The target is the EscF/YscF/HrpA family type III secretion system needle major subunit from Aeromonas.

Target sequence: MDNVKALLNTSVADAKSSLECLLMSNPQQALDDAQLAVDFINQYGQAINQKSRMAMLATIVSKARKRLVK

Starting antibody Fv, with heavy (HC) and light (LC) chains each numbered sequentially: VH: EVQLVQSGAEVKKPGESLKISCKGSGYSFSGEYFAWVRQMPGKGLEWMGMILLEDSLTRYSPSFQGQVTISADKSITTAYLQWSSLKASDTAMYYCARRRLISKTEEDYWGQGTLVTVSS VL: DIVMTQTPLSSPVTLGQPASISCRSSQSVQNQIGYNLLSWLQQRPGQPPRLLIYKGSNRASGVPDRFSGSGAGTDFTLKISRVEAEDVGVYYCMQRLTPNTTFGGGTKVEIK

The predicted pose of the binder on its target:
């Protein structure tokens, strides 16, 4: 839960960088963290720059799914 | 196996206070919610609200905001539903449900229900 | 709030025959990454609800394969391929996309 909260409480750019680093080392974990962050935003609706953050998270999910299919 | 055990049936008079409980077995995952659901006699299900156990963050249905209090004790994995002054219209079955934040699978577990009867 | 509308209100069915229950939502229940956050619950007489289907089409653990869920967005269907006596009860759809969870009005399945 702490990782997911960090994705919501840092800048969109910092959250993106963290997840892209995680994509390289553990794409399954990047997928799981991004999915939990999406659910948390929908349940609580309190993320700064929510539209941009949601778009970034959707991109990470797409990239992670591609890497896990290979 | 996860189980939710609710406190026993209550018979109360209008104006009395009441606090009912829902205890989960086993340590809960940090992303878990306890939700309260009302079912009036012969009626469907109504969501009352939920609490995220980890930090006691609460959400209420607009219909129940200000009518009840939802709280939790994380150390014993227990959620509570509380009335300061019961009305006869509060007569119903009250269920708790445990749900997770979505990741890979969704698992909902339901308590056995607590019947609350409010009559003079 | 997302309004959930179920049809029919009552579904009497001959034992061994199929049943089909519809749920419509006033808004899409699909989240931003493509999951349809629609569940189906079963409530047998005198029992608490139990989860049958989640994310539109996934059977919960221990649910027989005669139960299936389908649909996307705003239109969802629960099917029971061959109704058994133990399937008598009320079925609810439920959306969990928004923080204010909402239920359908319920569909009573009974043996005629």
């Amino acid at each position: 839960m702490d990782n997911v909260k960090a994705l919501l409480n840092t800048s969109v750019a910092d959250a993106k960088s963290s997840l892209e680093c995680l994509l390289m080392s553990n794409p399954q974990q990047a997928l799981d963290d991004a999915q939990l962050a999406v659910d948390f935003i929908n349940q609580y609706g309190q993320a700064i720059n929510q539209k941009s953050r949601m778009a970034m998270l959707a991109t990470i999910v797409s990239k992670a799914r591609k890497r896990l299919v290979k | 196996e996860v189980q939710l055990v609710q406190s026993g049936a209550e018979v109360k008079k209008p104006g009395e206070s009441l606090k009912i409980s829902c205890k989960g077995s086993g340590y809960s995952f940090s992303g878990e919610y306890f939700a309260w659901v009302r079912q009036m006699p012969g009626k469907g299900l109504e969501w009352m609200g939920m609490i995220l156990l980890e930090d006691s963050l609460t959400r209420y249905s607009p219909s129940f905001q200000g009518q009840v209090t939802i709280s939790a004790d994380k150390s014993i994995t227990t959620a509570y539903l509380q009335w300061s002054s019961l009305k006869a219209s509060d007569t119903a079955m009250y269920y708790c449900a445990r749900r997770r934040l979505i990741s890979k699978t969704e698992e909902d577990y339901w308590g056995q229900g607590t019947l609350v009867t409010v009559s003079s | 709030d997302i309004v959930m509308t179920q049809t029919p209100l009552s579904s009497p069915v001959t034992l061994g025959q199929p049943a089909s229950i519809s749920c419509r939502s006033s808004q899409s229940v699909q989240n931003q990454i493509g999951y349809n956050l629609l569940s189906w619950l079963q409530q047998r007489p005198g029992q608490p609800p139990r989860l049958l289907i989640y994310k539109g089409s996934n059977r919960a653990s221990g649910v027989p394969d005669r139960f299936s869920g389908s649909g996307a967005g705003t239109d969802f269907t629960l099917k029971i391929s061959r109704v058994e006596a133990e399937d008598v009860g009320v079925y609810y759809c439920m959306q969990r996309l928004t923080p204010n969870t909402t239920f359908g009005g319920g569909t009573k399945v009974e043996i005629k």

All structures and outcomes here are computed predictions, not measurements, and real binding may differ.

What happens when HC Leu101Phe in CDR-H3 is paired with LC Leu97Gln in CDR-L3? The predicted stability of the complex is essentially unchanged, and the starting design stays as the reference. HC Leu101 lies against target Met1, whereas the phenylalanine rests on target Leu36 and Asp39. Meanwhile LC residue 97 gives up its backbone hydrogen bond to target Gln43, and HC Leu52 comes off target Tyr44, so gains and losses may cancel.

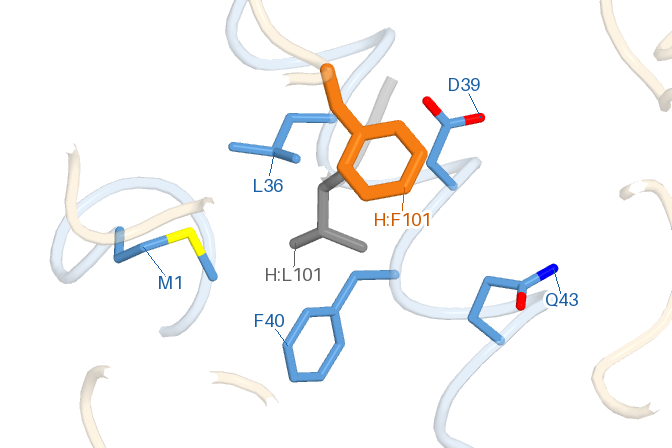
HC Leu101Phe near target Met1, Leu36 and Asp39, with the old side chain in gray, the new one in orange and target residues in blue. In every panel, a dashed line is a polar contact in that particular model; the text counts only contacts that most of the models share.

How do HC Leu52Ile and HC Leu57Met fare in CDR-H2? Together they are predicted to destabilize the complex. Both leucines lean on target Tyr44 in the reference, and the variant cannot be placed reliably. Since the replacements are also hydrophobic, side-chain shape may matter beside this ring.

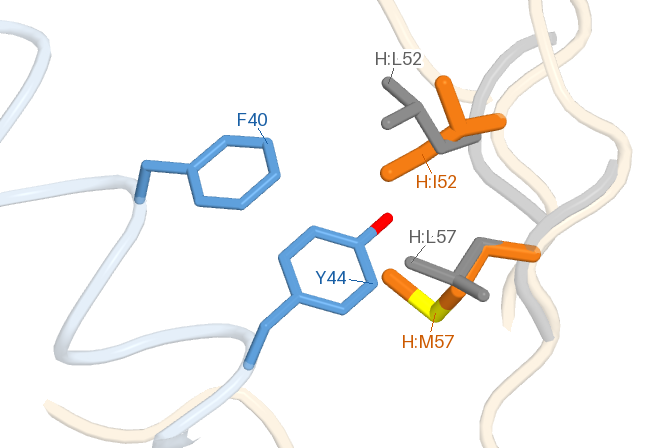
HC Leu52Ile and HC Leu57Met, overlaid on the earlier pose, beside target Phe40 and Tyr44.

What about HC Glu54Tyr in CDR-H2 with HC Arg99Leu in CDR-H3? By the model, this variant is less likely to bind. HC Glu54 touches target Met1 and forms a salt bridge with target Lys5, though it sits near the like charge of target Asp2. Tyrosine would remove the attraction along with the repulsion. HC Arg99 only grazes target Gln43, but without a dependable pose neither edit can be singled out.

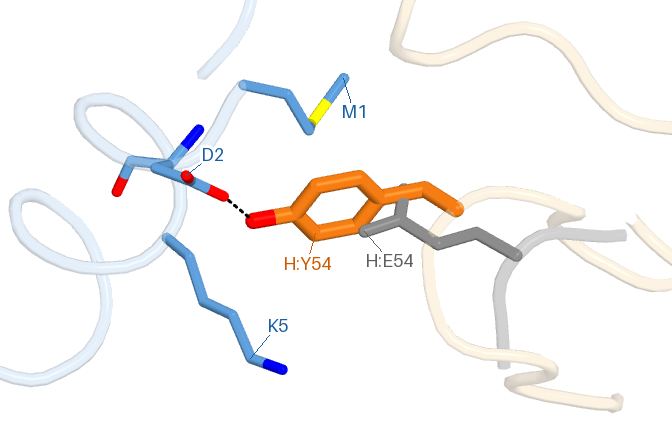
HC Glu54Tyr beside target Met1, Asp2 and Lys5.

Where do HC Leu57Ile in CDR-H2 and LC Ile33Phe in CDR-L1 lead? They lead to a less stable predicted complex. In the reference, HC Leu57 meets target Tyr44, and LC Ile33 nestles against target Gln35, Ala58 and Val61. The variant's placement is uncertain; perhaps a rigid ring fits that helical surface poorly, or the shifted branch at HC position 57 interferes.

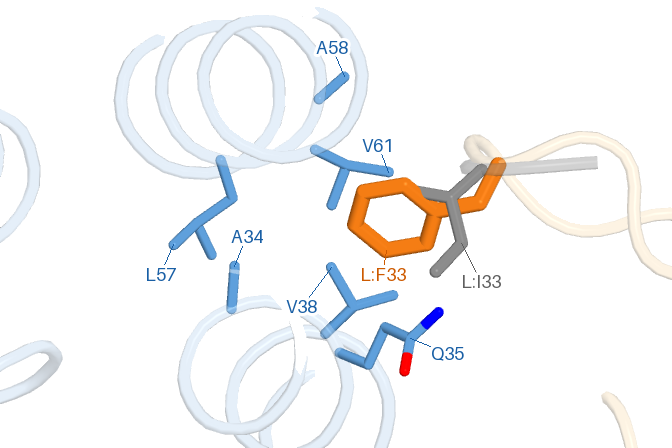
LC Ile33Phe, overlaid on the earlier pose, among target Gln35, Val38, Ala58 and Val61.

What should we expect from HC Ile102Gly and HC Lys104Phe, both in CDR-H3? The pair is predicted to stabilize the complex greatly, and this design becomes the reference. The old residues hardly reach the target. Now the HC Gly102 backbone hydrogen-bonds to target Asp39, and HC Phe104 lies across target Gln35 and Asp39. Plausibly, shedding a side chain lets the loop approach the helix while the ring supplies a broad contact surface, though this round cannot divide the credit.

The effects spread further. LC Arg96 gains a salt bridge with target Asp39, HC Leu57 reaches target Phe40, and HC Ser30 hydrogen-bonds to the backbone of target Met1. Some contacts go, including the salt bridge from HC Glu54 to target Lys5.

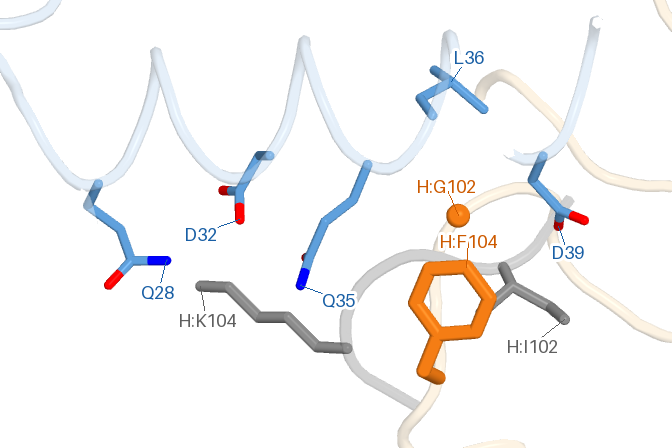
HC Ile102Gly and HC Lys104Phe beside target Gln35, Leu36 and Asp39.

What does a larger aromatic do in CDR-H2, with HC Leu52Trp? It makes binding less likely, by the model. The leucine only brushes the target, while tryptophan settles against target Tyr44. However, HC Ser30, Met50 and Leu57 lose their respective contacts with target Met1, Gln43 and Phe40. The ring seems to gain its place at its neighbors' expense.

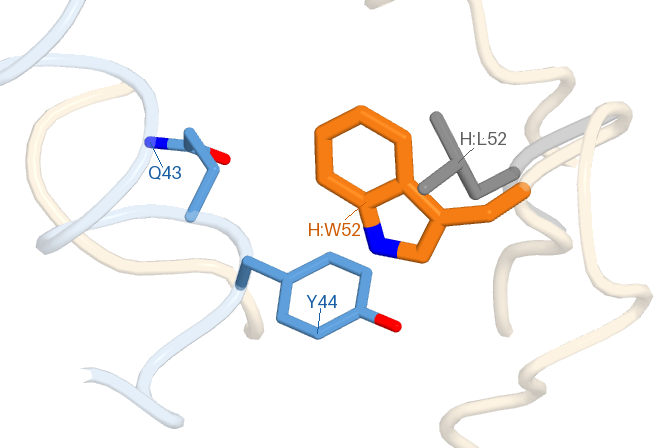
HC Leu52Trp near target Gln43 and Tyr44, with the old binder overlaid on the new pose.

And if CDR-L1 takes the polar edit LC Ile33Gln? The complex is predicted to be strongly destabilized. The isoleucine covers target Ala58 and Val61, and no trustworthy pose emerges with glutamine. Those nonpolar side chains offer an amide no hydrogen-bonding partner, which probably makes it costly to bury.

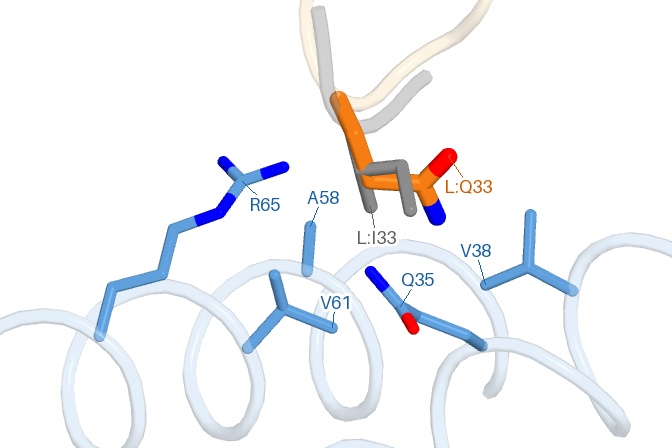
LC Ile33Gln, overlaid on the earlier pose, near target Ala58, Val61 and Arg65.

What follows from removing a CDR-H3 side chain with HC Arg99Gly? The model finds this design more likely to bind, and it becomes the reference. Neither residue holds a steady contact with the target. Elsewhere, HC Leu52 and HC Leu101 close onto target Phe40, while HC Met50 leaves target Gln43 and Tyr44. The benefit therefore looks indirect, perhaps arising from how the loop settles.

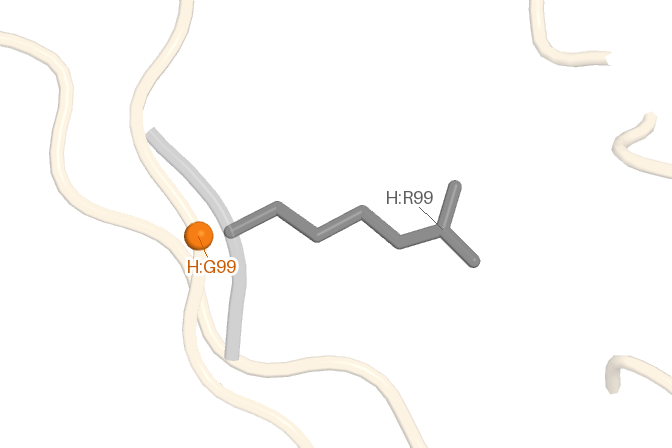
HC Arg99Gly, with no target residue close enough to be drawn.

How does the design respond to HC Asp55Tyr in CDR-H2 and LC Pro99Leu in CDR-L3? Its predicted chance of binding falls sharply. In the reference, HC Asp55 forms a salt bridge with target Lys5 and LC Pro99 rests on target Gln43. The variant has no reliable pose, and the lost charge, the lost rigidity of proline, or both could be responsible.

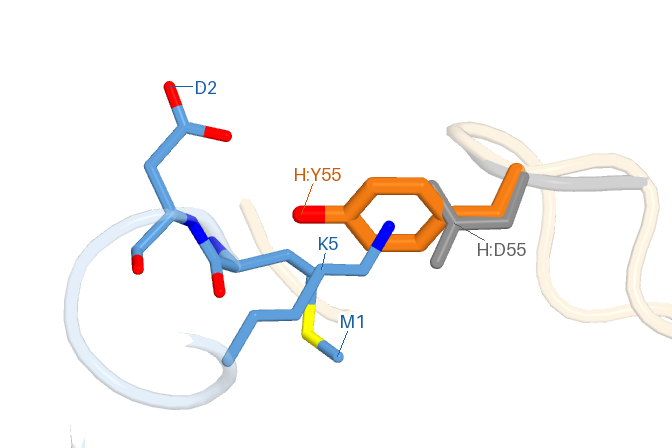
HC Asp55Tyr, overlaid on the earlier pose, near target Met1, Asp2 and Lys5.

What of HC Leu101Arg in CDR-H3 combined with LC Pro99Tyr in CDR-L3? A large destabilization is predicted. HC Leu101 sits against target Leu36, Asp39 and Phe40. Arginine might pair with the aspartate, but it would also bring charge to two hydrophobic residues. The variant's geometry is unresolved, and replacing the proline beside target Gln43 may contribute as well.

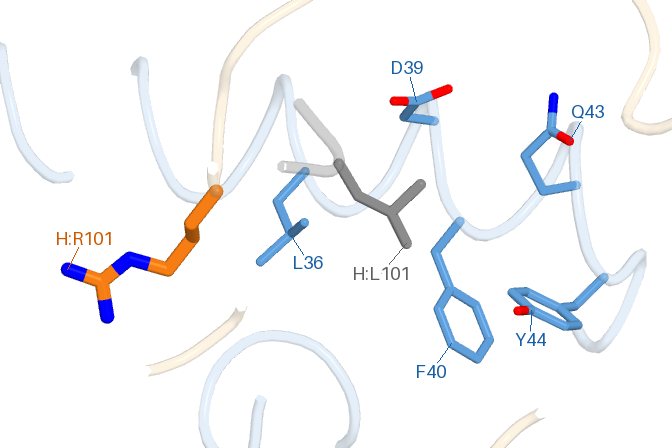
HC Leu101Arg, overlaid on the earlier pose, near target Leu36, Asp39 and Phe40.

Which way do HC Thr58Pro in CDR-H2 and LC Ile33Tyr in CDR-L1 move the design? They leave it far less likely to bind, by the model, with no dependable placement. HC Thr58 only skims target Tyr44, but proline could distort the local backbone. Tyrosine, for its part, may be too bulky where LC Ile33 meets target Ala58 and Val61.

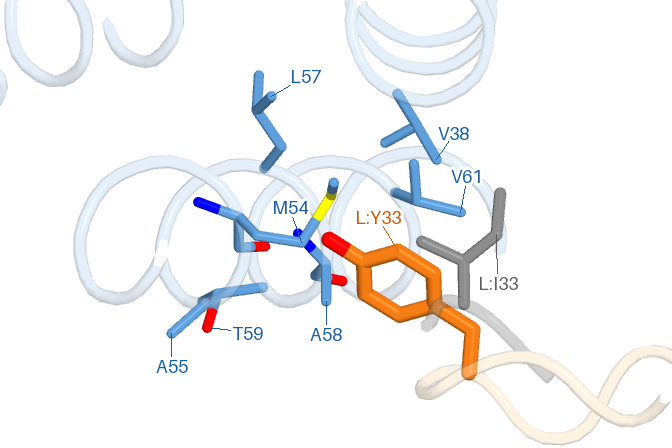
LC Ile33Tyr, overlaid on the earlier pose, among target Val38, Met54, Ala58 and Val61.

What does a flexible hydrophobic side chain bring to CDR-H3, as in HC Gly102Met? It is predicted to destabilize the complex severely. Methionine makes contact with target Asp32 and Leu36, but the backbone hydrogen bond to target Asp39 disappears. That aspartate also loses its contact with HC Phe104 and its salt bridge with LC Arg96. This lone edit suggests that glycine's value lies in allowing a close approach.

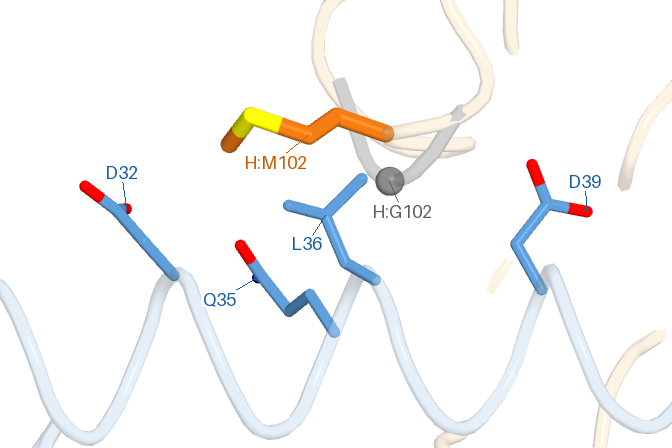
HC Gly102Met beside target Asp32, Gln35, Leu36 and Asp39.

What comes of HC Ser30Thr in CDR-H1 with LC Leu37Gln in CDR-L1? These edits are predicted to stabilize the complex, and both are carried into the new reference. Serine hydrogen-bonds to the backbone of target Met1, whereas threonine, with its extra methyl group, rests against that residue. LC Leu37 has no lasting target contact, while glutamine just reaches target Asp39 and Asn42 and may suit those polar surroundings better. Such small changes do not reveal which edit matters.

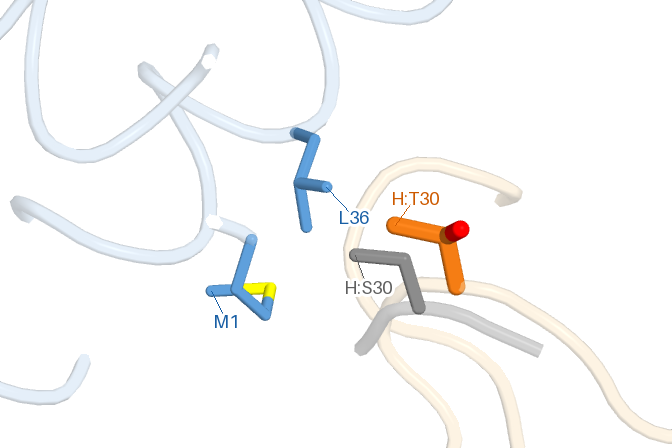
HC Ser30Thr near target Met1 and Leu36.

How does an amide compare with a ring in CDR-H3, given HC Phe104Asn? Binding becomes much less likely in the model. Asparagine hydrogen-bonds to target Gln35 but gives up the ring's packing across target Gln35 and Asp39. LC Gln37 gains a hydrogen bond to that aspartate while LC Arg96 loses its salt bridge. The new polar contacts apparently fail to repay those losses.

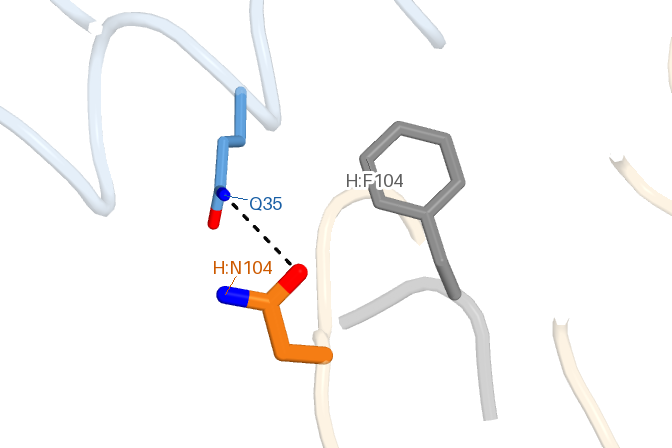
HC Phe104Asn beside target Gln35, with the old binder overlaid on the new pose.

What results when HC Gly102Leu in CDR-H3 joins LC Pro99Ser in CDR-L3? The model predicts a steep drop in stability. In the reference, the glycine backbone hydrogen-bonds to target Gln35 and Asp39, and the proline lies on target Gln43. The variant's pose is uncertain, but leucine may hold the loop away from the helix, as methionine appears to, and serine may loosen CDR-L3.

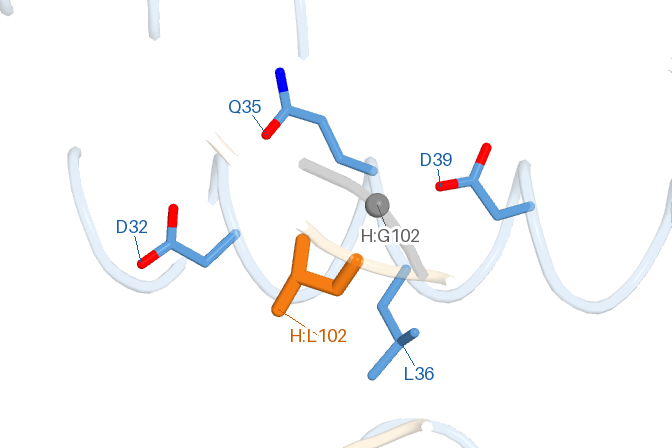
HC Gly102Leu beside target Asp32, Gln35, Leu36 and Asp39.

What is the effect of LC Gln37Tyr in CDR-L1? The predicted complex is far less stable. Tyrosine both hydrogen-bonds to target Asp39 and presses against it, where glutamine scarcely reaches. Yet the LC Arg96 salt bridge breaks, and HC Phe104 and LC Tyr35 stop packing against target Gln35. The larger residue seems to crowd a site that is already well served.

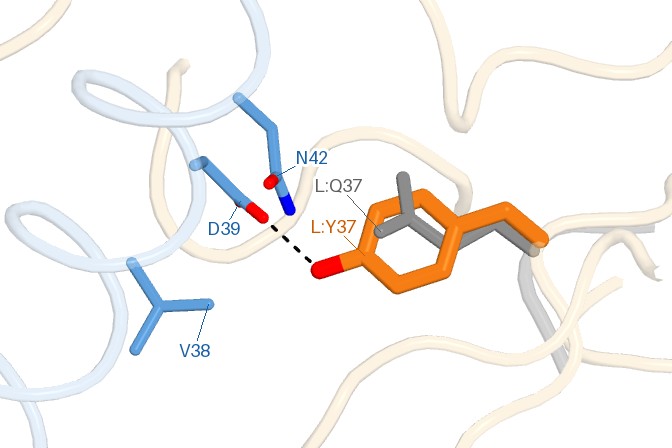
LC Gln37Tyr beside target Val38, Asp39 and Asn42.

How do LC Tyr35Phe in CDR-L1 and LC Arg96Gly in CDR-L3 play out? By the model, the design is much less likely to bind. Phenylalanine still rests on target Gln35 and also meets target Arg65, but without the hydroxyl its hydrogen bond to the glutamine is gone. Glycine keeps the backbone hydrogen bond to target Gln43 but cannot form the salt bridge with target Asp39. Each edit removes a polar interaction, and either or both could account for the decline.

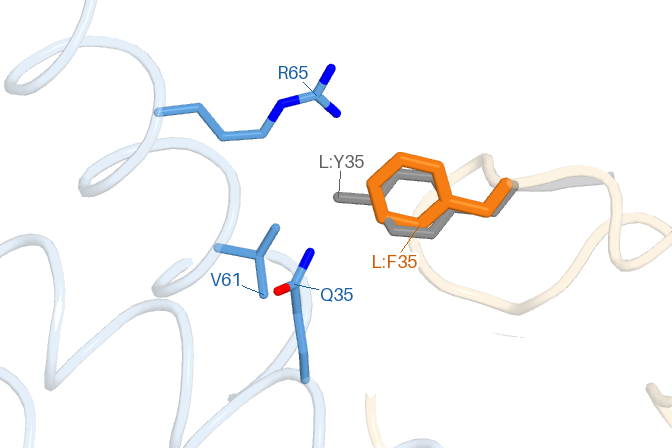
LC Tyr35Phe near target Gln35, Val61 and Arg65.

What happens with HC Gly31Phe in CDR-H1 and HC Gly102Ile in CDR-H3? They are predicted to destabilize the complex greatly. HC Gly31 only grazes target Met1 and Leu36, while HC Gly102 hydrogen-bonds through its backbone to target Gln35 and Asp39. The variant cannot be positioned with confidence. Restoring the original isoleucine probably hinders that close approach, although the new ring may also lack room.

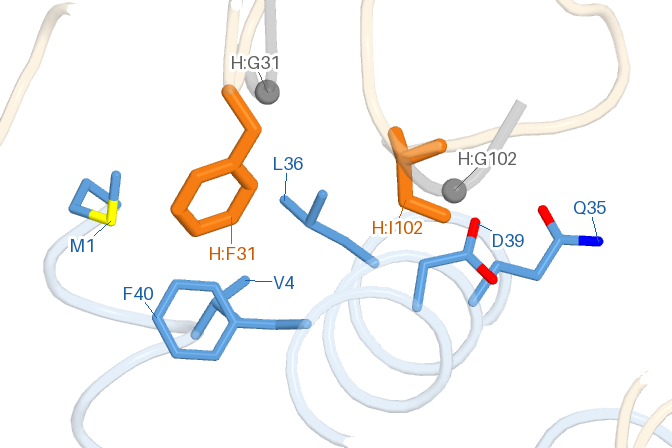
HC Gly31Phe and HC Gly102Ile near target Met1, Gln35, Leu36 and Asp39.

Which design comes out best overall? It is the reference carrying HC Ser30Thr, HC Arg99Gly, HC Ile102Gly, HC Lys104Phe and LC Leu37Gln. By the model, it is far more likely to bind than the starting design, and its interface is predicted with confidence.

Final design: VH: EVQLVQSGAEVKKPGESLKISCKGSGYSFTGEYFAWVRQMPGKGLEWMGMILLEDSLTRYSPSFQGQVTISADKSITTAYLQWSSLKASDTAMYYCARGRLGSFTEEDYWGQGTLVTVSS VL: DIVMTQTPLSSPVTLGQPASISCRSSQSVQNQIGYNQLSWLQQRPGQPPRLLIYKGSNRASGVPDRFSGSGAGTDFTLKISRVEAEDVGVYYCMQRLTPNTTFGGGTKVEIK

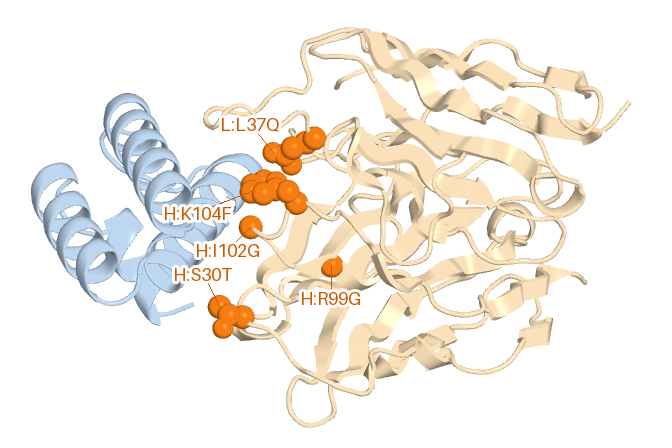
The whole final complex, with the target in pale blue, the binder in pale orange and the side chains that differ from the start as orange spheres.

So what does this target want from a binder? The predictions favor a close fit to the helix running from target Gln35 to Tyr44, especially around Asp39. That means glycine at HC position 102 for backbone hydrogen bonds, an aromatic ring at HC position 104, and a positive charge at LC position 96. Every variant seen to lose the salt bridge from LC Arg96 fares far worse, though each loses other contacts too. Nearby, LC Tyr35 hydrogen-bonds to target Gln35, while the CDR-L3 backbone and LC Pro99 hold target Gln43.

Around this center, the predictions favor medium-sized aliphatic side chains: leucines at HC positions 52, 57 and 101 around target Phe40, and isoleucine at LC position 33 against target Val38, Ala58 and Val61. At the target's N-terminus, HC Thr30 rests on Met1 and the acidic HC Asp55 pairs with Lys5. The model disfavors bulk at HC position 102, tryptophan at HC position 52, tyrosine at LC position 37, and an amide at HC position 104 or LC position 33. Aromatics at LC position 33 and replacements of LC Pro99 also look unpromising, though they appear only alongside other edits. Across these rounds, a new contact is often not worth the neighboring contacts it displaces.